# Tuning a nanobody against a Rap1a domain protein

The starting design was a 120-residue nanobody modelled against a largely helical surface of a Rap1a immunity protein domain-containing protein from Celeribacter ethanolicus. All structures and binding outcomes here were computed, not measured.

Target sequence: MKYVMAAGLTVMCQIGVAQAEDLKTAYVNGCMAEGESPVVCDCAYGVAERTLDPDVIRIAIALSGGNVAAAQTLVVSAGYSGAEDPELIADVMGFARAVEAQCLP

Starting nanobody: QVQLQESGGGSVQAGGSLRLSCVASGSIFGLYRMDWYRQAPGKQRELVAGITFDGHTNYGDFVKGRFTISRDNAKNTVYLQMDSLKPEDTAVYYCAAQGLFSLSNDPDYWGHGTQVTVSS

In silico complex, binder last:
Amino acid sequence: MKYVMAAGLTVMCQIGVAQAEDLKTAYVNGCMAEGESPVVCDCAYGVAERTLDPDVIRIAIALSGGNVAAAQTLVVSAGYSGAEDPELIADVMGFARAVEAQCLP
Amino acid sequence: QVQLQESGGGSVQAGGSLRLSCVASGSIFGLYRMDWYRQAPGKQRELVAGITFDGHTNYGDFVKGRFTISRDNAKNTVYLQMDSLKPEDTAVYYCAAQGLFSLSNDPDYWGHGTQVTVSS
Repeated sequence: MKYVMAAGLTVMCQIGVAQAEDLKTAYVNGCMAEGESPVVCDCAYGVAERTLDPDVIRIAIALSGGNVAAAQTLVVSAGYSGAEDPELIADVMGFARAVEAQCLP
Repeated sequence: QVQLQESGGGSVQAGGSLRLSCVASGSIFGLYRMDWYRQAPGKQRELVAGITFDGHTNYGDFVKGRFTISRDNAKNTVYLQMDSLKPEDTAVYYCAAQGLFSLSNDPDYWGHGTQVTVSS
């Protein structure tokens, strides 16, 4: 009984927590790697968290890393018809405008 | 990585026309603003035209209605129709892409360029 509690549950909880922490960290790291300041990148993530589905945030992370194949896969697995899906485009446009208004004086 | 491949450059006499094409990798093309830039020897690179994923266009002041940018999302292709060419238009023309999630003022990806030469 001693190891079953620690090994199975701890690994599952740590993986879940790491995935949640990894989303913000991955976004901000990708944003800074593209040459933007930490302050702007943190602000942009705040906008993304309020306006975008987590799956769309994962698409943004994939694109910031130049991984077009992963981004294409994520678009389909999120339930969009493709990169030109009207709902996806509307959400991305709303995000871009909000970042411009709130994060880029 | 987004890869961009320009074509359609060449030599033409003043007053002539050329059509440049740029093919982008993948079907994710709709999430990118596409631009054409040019650079003449000894000059800084300058914006010629840009087109957003929803079709809005902008042009450098020197264009004065002579060039038209368009995109065909089904073919992952952006075009630059260049009419009434002048010797001053001689430059290397670059296709460029900027993701809509990118906060940078500069394009994220560049093609290798295609030479346009306009003789008197």

Numbering runs sequentially along each chain, not by an antibody scheme. In CDR1, I28, L31 and Y32 gathered around target L63, while S27 hydrogen-bonded to target Q72. In CDR2, F53 rested on target I89. CDR3 set F101 among target V56, A60, L63, V92 and F95, with L100 against target V92 and L103 against target E36 and V99. Each mutant was built from and compared with the reference, the best design so far.

## 1. G26D, F101Y, S102A

This mutant was a weaker predicted binder than the starting design. It had no reliable pose to explain why, though tyrosine's hydroxyl may have suited the nonpolar surroundings of F101 poorly.

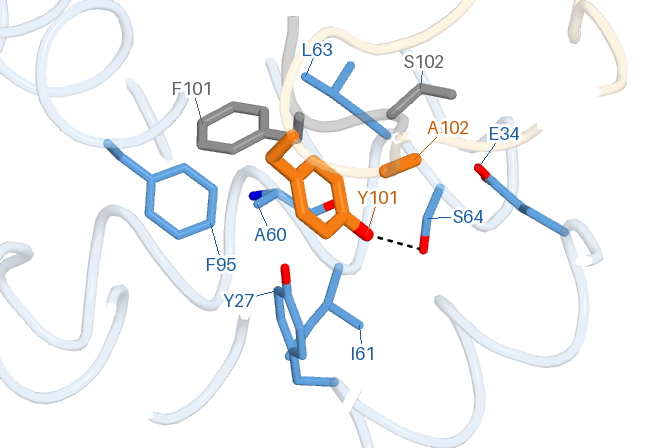
F101Y and S102A near target Y27, E34, A60 and F95, with old side chains gray, new ones orange and target residues blue. These views use one predicted model apiece and draw its polar contacts as dashes; the discussion ignores those that don't recur across predictions.

## 2. I28V, F101V, L103V

These substitutions greatly impaired predicted binding. Each shortened a hydrophobic side chain that had touched the target, but without a dependable model of the complex, the loss could not be assigned to any one.

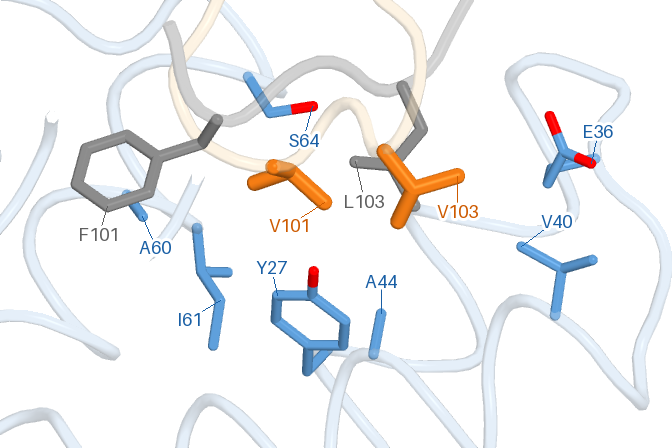
F101V and L103V near target Y27, E36, V40 and A60.

## 3. L100A, S104G

For this pair, predicted binding was about unchanged, and the reference stayed. Alanine gave up most of L100's contact with target V92, suggesting that this contact contributed little. Binder position 104 only grazed the target before and after.

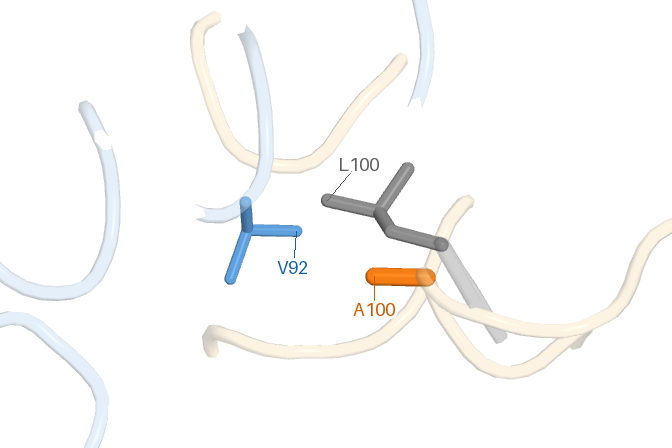
L100A beside target V92.

## 4. S27L, G30I, D108E

This mutant was expected to bind less tightly than the reference. Leucine could not supply serine's hydroxyl for bonding to target Q72, and glutamate kept the negative charge that had lain near target E34. The pose was uncertain, as was the cause.

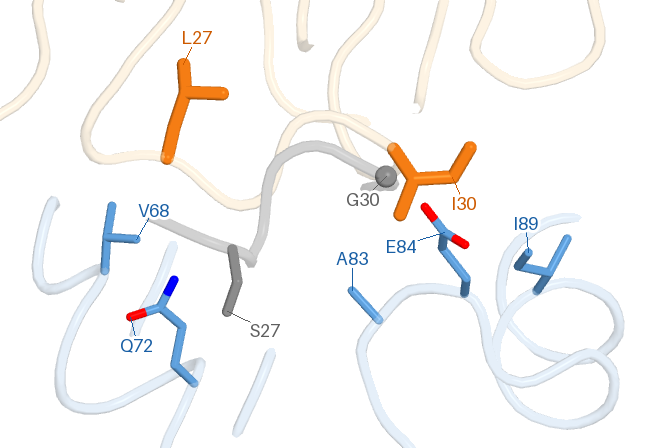
G30I and S27L near target Q72, A83 and I89.

## 5. G26N, F53P

This mutant was a far stronger predicted binder and became the reference. Where glycine had only brushed target Q72, N26 lay against target V68. P53 kept the contact with target I89, while its neighbours gained partners: T52 met target M93, and D54 formed a salt bridge with target R97. The compact, rigid proline may have settled CDR2 against that helix, although neither substitution was tested alone.

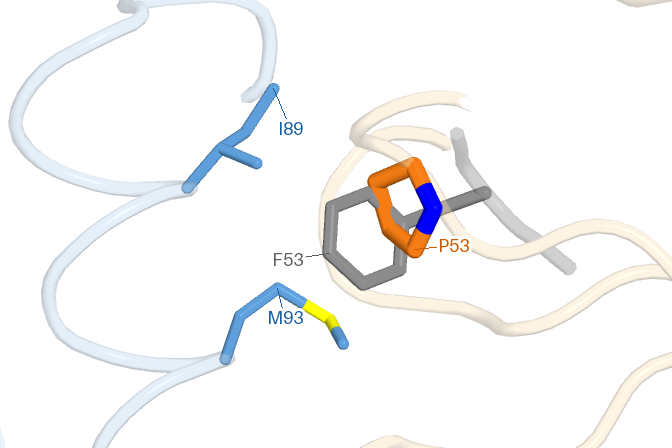
F53P beside target I89 and M93.

## 6. I28E, F101Y

A large impairment in computed binding followed these substitutions, and no trustworthy pose emerged. I28 had nestled among target L63, V68, Q72 and A83, a mostly nonpolar site where burying a carboxylate would probably be costly. Tyrosine may have added to the penalty.

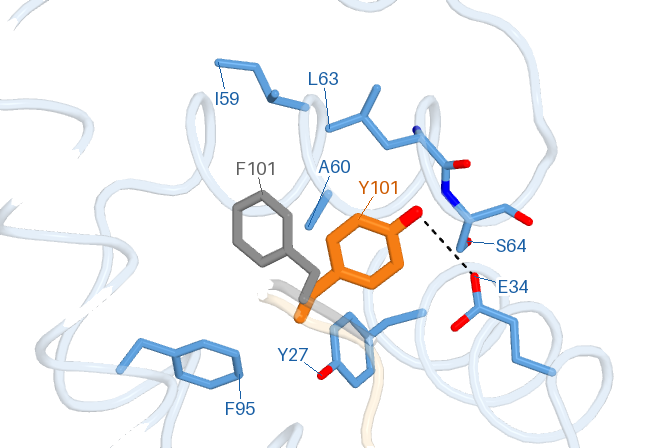
F101Y near target Y27, A60, L63 and F95.

## 7. S27E, L31V

The prediction here was essentially unchanged binding, and neither substitution was kept. E27 lost serine's hydrogen bond to target Q72 but still touched it, and made a backbone hydrogen bond with target A83. V31 preserved leucine's contact with target L88, so a smaller aliphatic residue seemed acceptable.

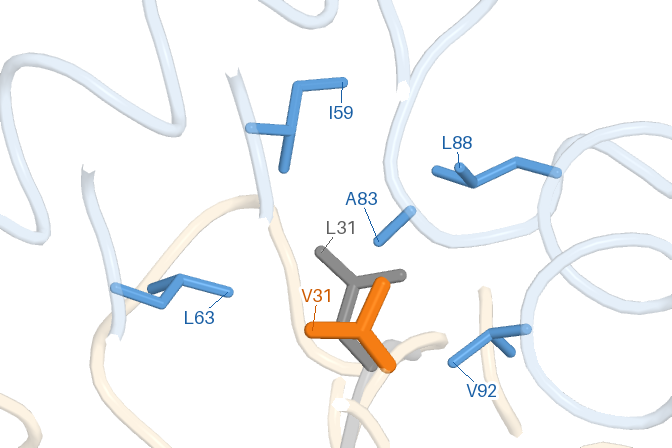
L31V near target L63, A83 and L88.

## 8. L31Y, L100R, F101R

This mutant was expected to bind far less tightly. It could not be placed with confidence, but the replaced residues had all met hydrophobic side chains, including target L88, V92 and F95. That surface probably offered little to repay the cost of stripping water from arginine.

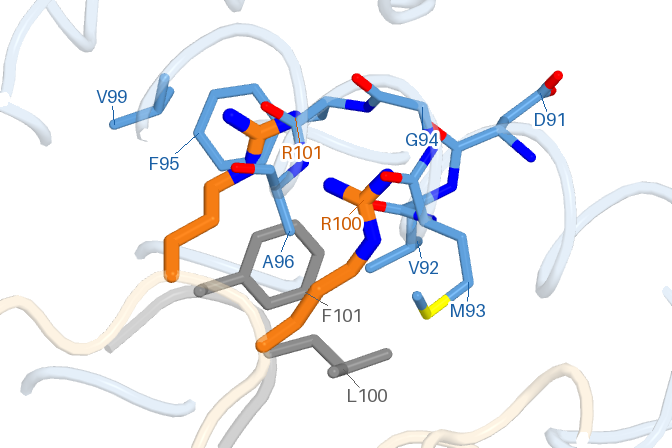
F101R and L100R, laid onto the earlier design's pose, near target V92, M93 and F95.

## 9. L31F, P53I, F101R

This combination gave a much weaker predicted binder. No clear pose accounted for it. Charge in place of the F101 ring was again a plausible cause, as were added bulk near target L88 and loss of the CDR2 proline.

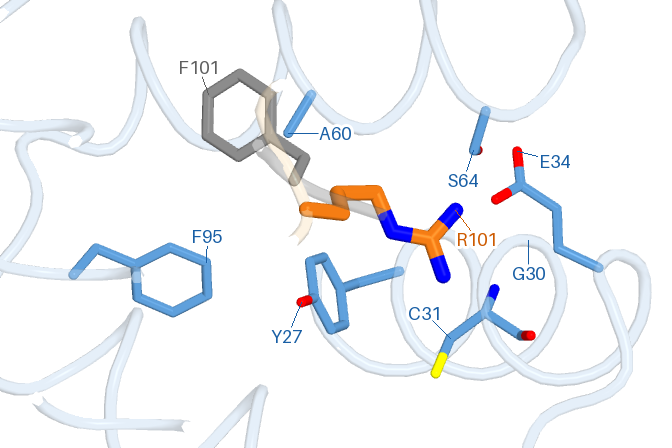
F101R near target Y27, E34, A60 and F95.

## 10. P53A, L103M

These substitutions sharply impaired modelled binding. Alanine scarcely reached target I89, on which proline had rested. M103 kept leucine's contact with target E36 and exchanged target A44 for F95 and V99. Since methionine still packed, weakened CDR2 support was a reasonable, though unproven, explanation.

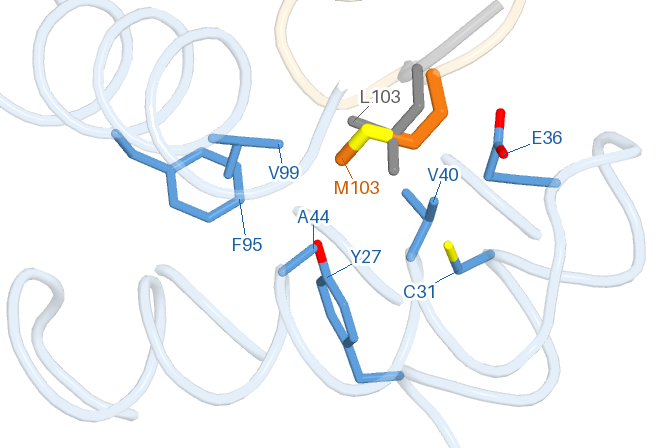
L103M near target E36, A44, F95 and V99.

## 11. I28L, F29W, G30M

Predicted binding was greatly weakened. L28 gained target A71 but lost isoleucine's contacts with target L63 and A83, and W29 found no lasting partner. M30 spread over target A83, E84 and I89, where glycine had made little contact. The added bulk may have displaced CDR1 from a better fit.

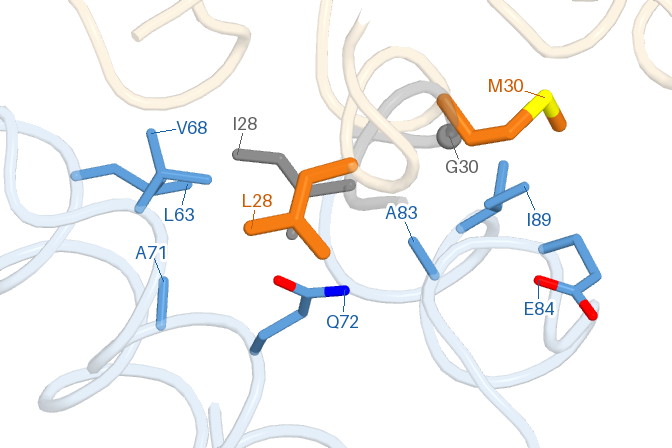
I28L and G30M near target L63, V68, A83 and I89.

## 12. H56Y, F101M

This mutant was expected to bind about as well as the reference and was not adopted. M101 kept target V56, A60 and V92 but lost L63 and F95, suggesting that a flexible nonpolar chain could stand in for the ring. Y56 lost histidine's hydrogen bond to target R97, while binder S102 gained one to target E34.

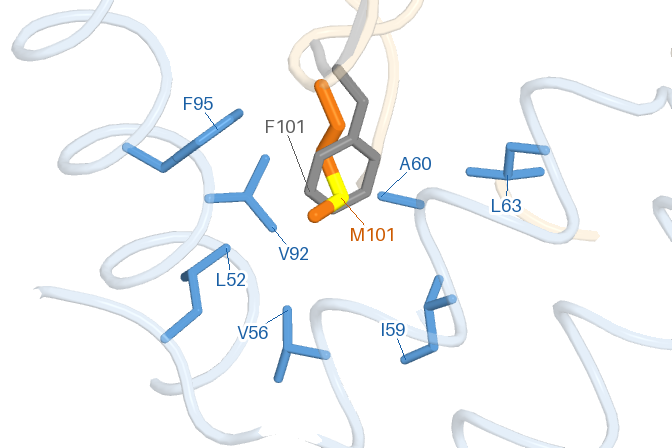
F101M near target V56, A60, V92 and F95.

## 13. I28T, G30L, D54S

This mutant was a far weaker predicted binder, with an unresolved pose. Serine could not reproduce D54's salt bridge to target R97, and threonine offered less nonpolar surface than I28. Either might have mattered, as might the bulk of L30.

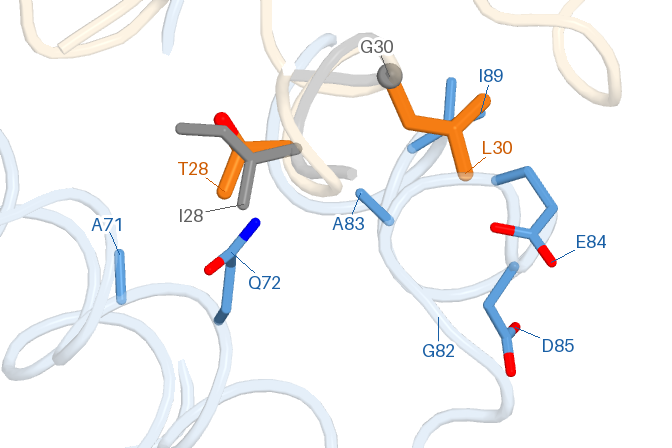
I28T and G30L, laid onto the earlier design's pose, near target Q72, A83 and E84.

## 14. I28F, D54S, S104R

A severe loss of computed binding followed, and the model settled on no convincing arrangement. The charge partner of target R97 was again removed, and phenylalanine may have fitted the I28 site poorly.

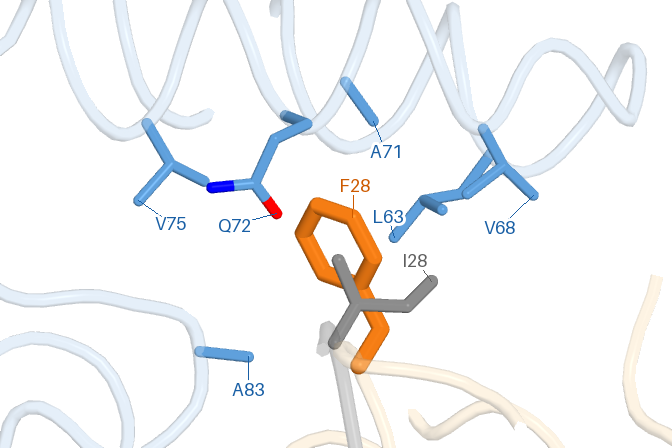
I28F near target L63, V68, Q72 and A83.

## 15. P53Y, F101W

For this pair, the prediction was much weaker binding. Y53 still touched target I89 and added E84. W101 retained target A60 and L63 but lost V56, V92 and F95, suggesting that the larger indole could not seat as phenylalanine had.

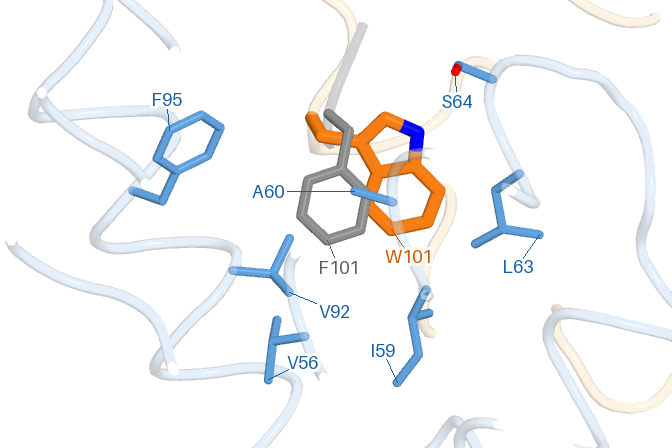
F101W near target V56, A60, L63 and F95.

## 16. G30S, L103V, D106K

This mutant was expected to bind more tightly and became the reference. S30 lay against target A83 and E84, where glycine had offered little. V103 kept target E36 and traded A44 for V40 and V99. K106 made no stable contact, although its charge may have suited the acidic target. No substitution could be credited alone, but L103V had also appeared in mutant 2, showing that a losing combination can contain a usable change.

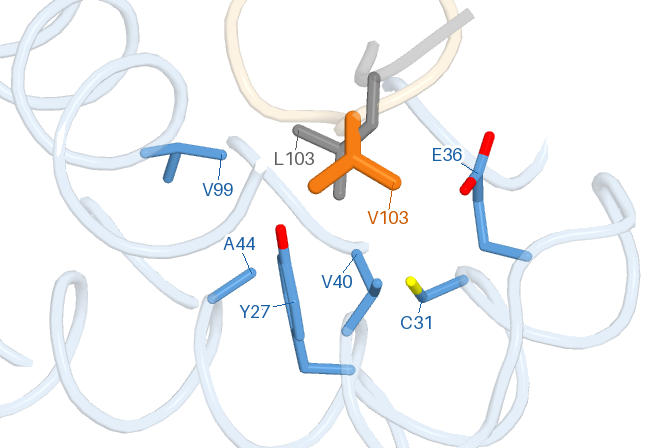
L103V near target E36, V40, A44 and V99.

## 17. S27N, L31F

This mutant was a much weaker predicted binder than the new reference. N27 lost the hydrogen bond to target Q72. F31 left target I89 and reached I59, L63, V75 and V92, but binder Y32 lost target L63, and F101 lost a backbone hydrogen bond to target Y27. The ring may have gained contacts at its neighbours' expense.

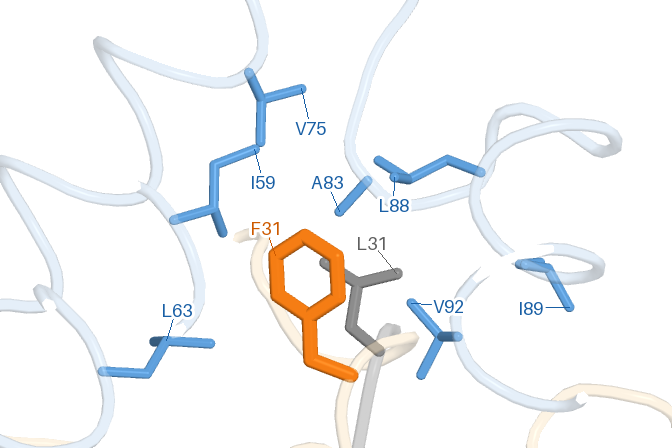
L31F near target I59, L63, V75 and L88.

## 18. L31F, T52W, V103R

These substitutions greatly impaired predicted binding. The pose shifted: F31 left target L88 and I89, and binder N26, I28 and S30 lost contacts. W52 added target I89 to its M93 contact, and R103 formed a salt bridge with target E34, but these gains apparently did not offset the disturbance of CDR1.

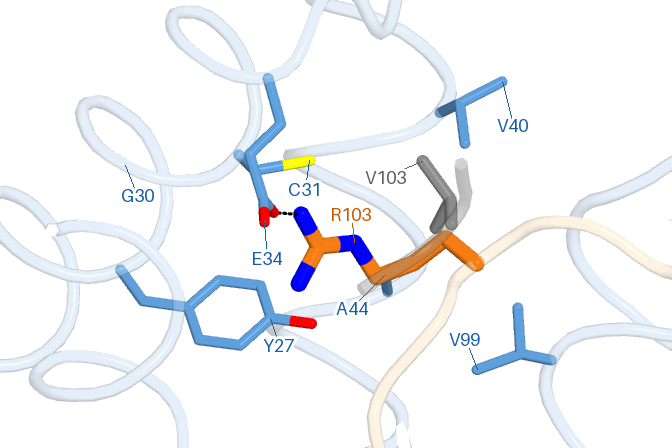
V103R near target C31, E34, A44 and V99.

## What this target wants from a binder

The best design was mutant 16, which carried G26N, G30S, F53P, L103V and D106K. Its interface was confidently modelled, and its predicted binding was far better than that of the start.

Final nanobody: QVQLQESGGGSVQAGGSLRLSCVASNSIFSLYRMDWYRQAPGKQRELVAGITPDGHTNYGDFVKGRFTISRDNAKNTVYLQMDSLKPEDTAVYYCAAQGLFSVSNKPDYWGHGTQVTVSS

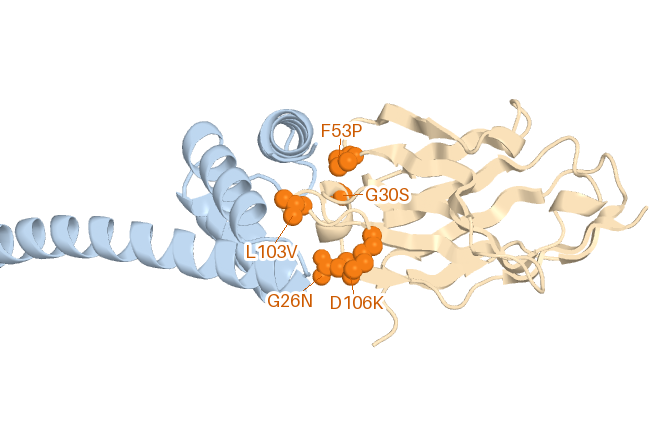
The final complex, with the target pale blue, the binder pale orange and side chains that differ from the start as orange spheres.

Because substitutions always came in groups, preferences at single positions remained inferences. The predictions favored moderately sized hydrophobic anchors on the binder: isoleucine at 28 against target V68, leucine or valine at 31 against target L88, and phenylalanine at 101 among target V56, A60, V92 and F95, with methionine tolerated. Around these, they favored asparagine at 26, a small serine at 30, valine or leucine at 103, and proline at 53 beside an aspartate at 54 paired with target R97. Binder positions 27, 56, 100 and 104 each accepted some change.

The predictions disfavored mutants that replaced I28, P53 or D54, put charge or a hydroxyl on the anchor at 101, or added bulk through large residues at 30, aromatic rings at 31 or tryptophan at 101. A close fit appeared to matter more than a larger side chain.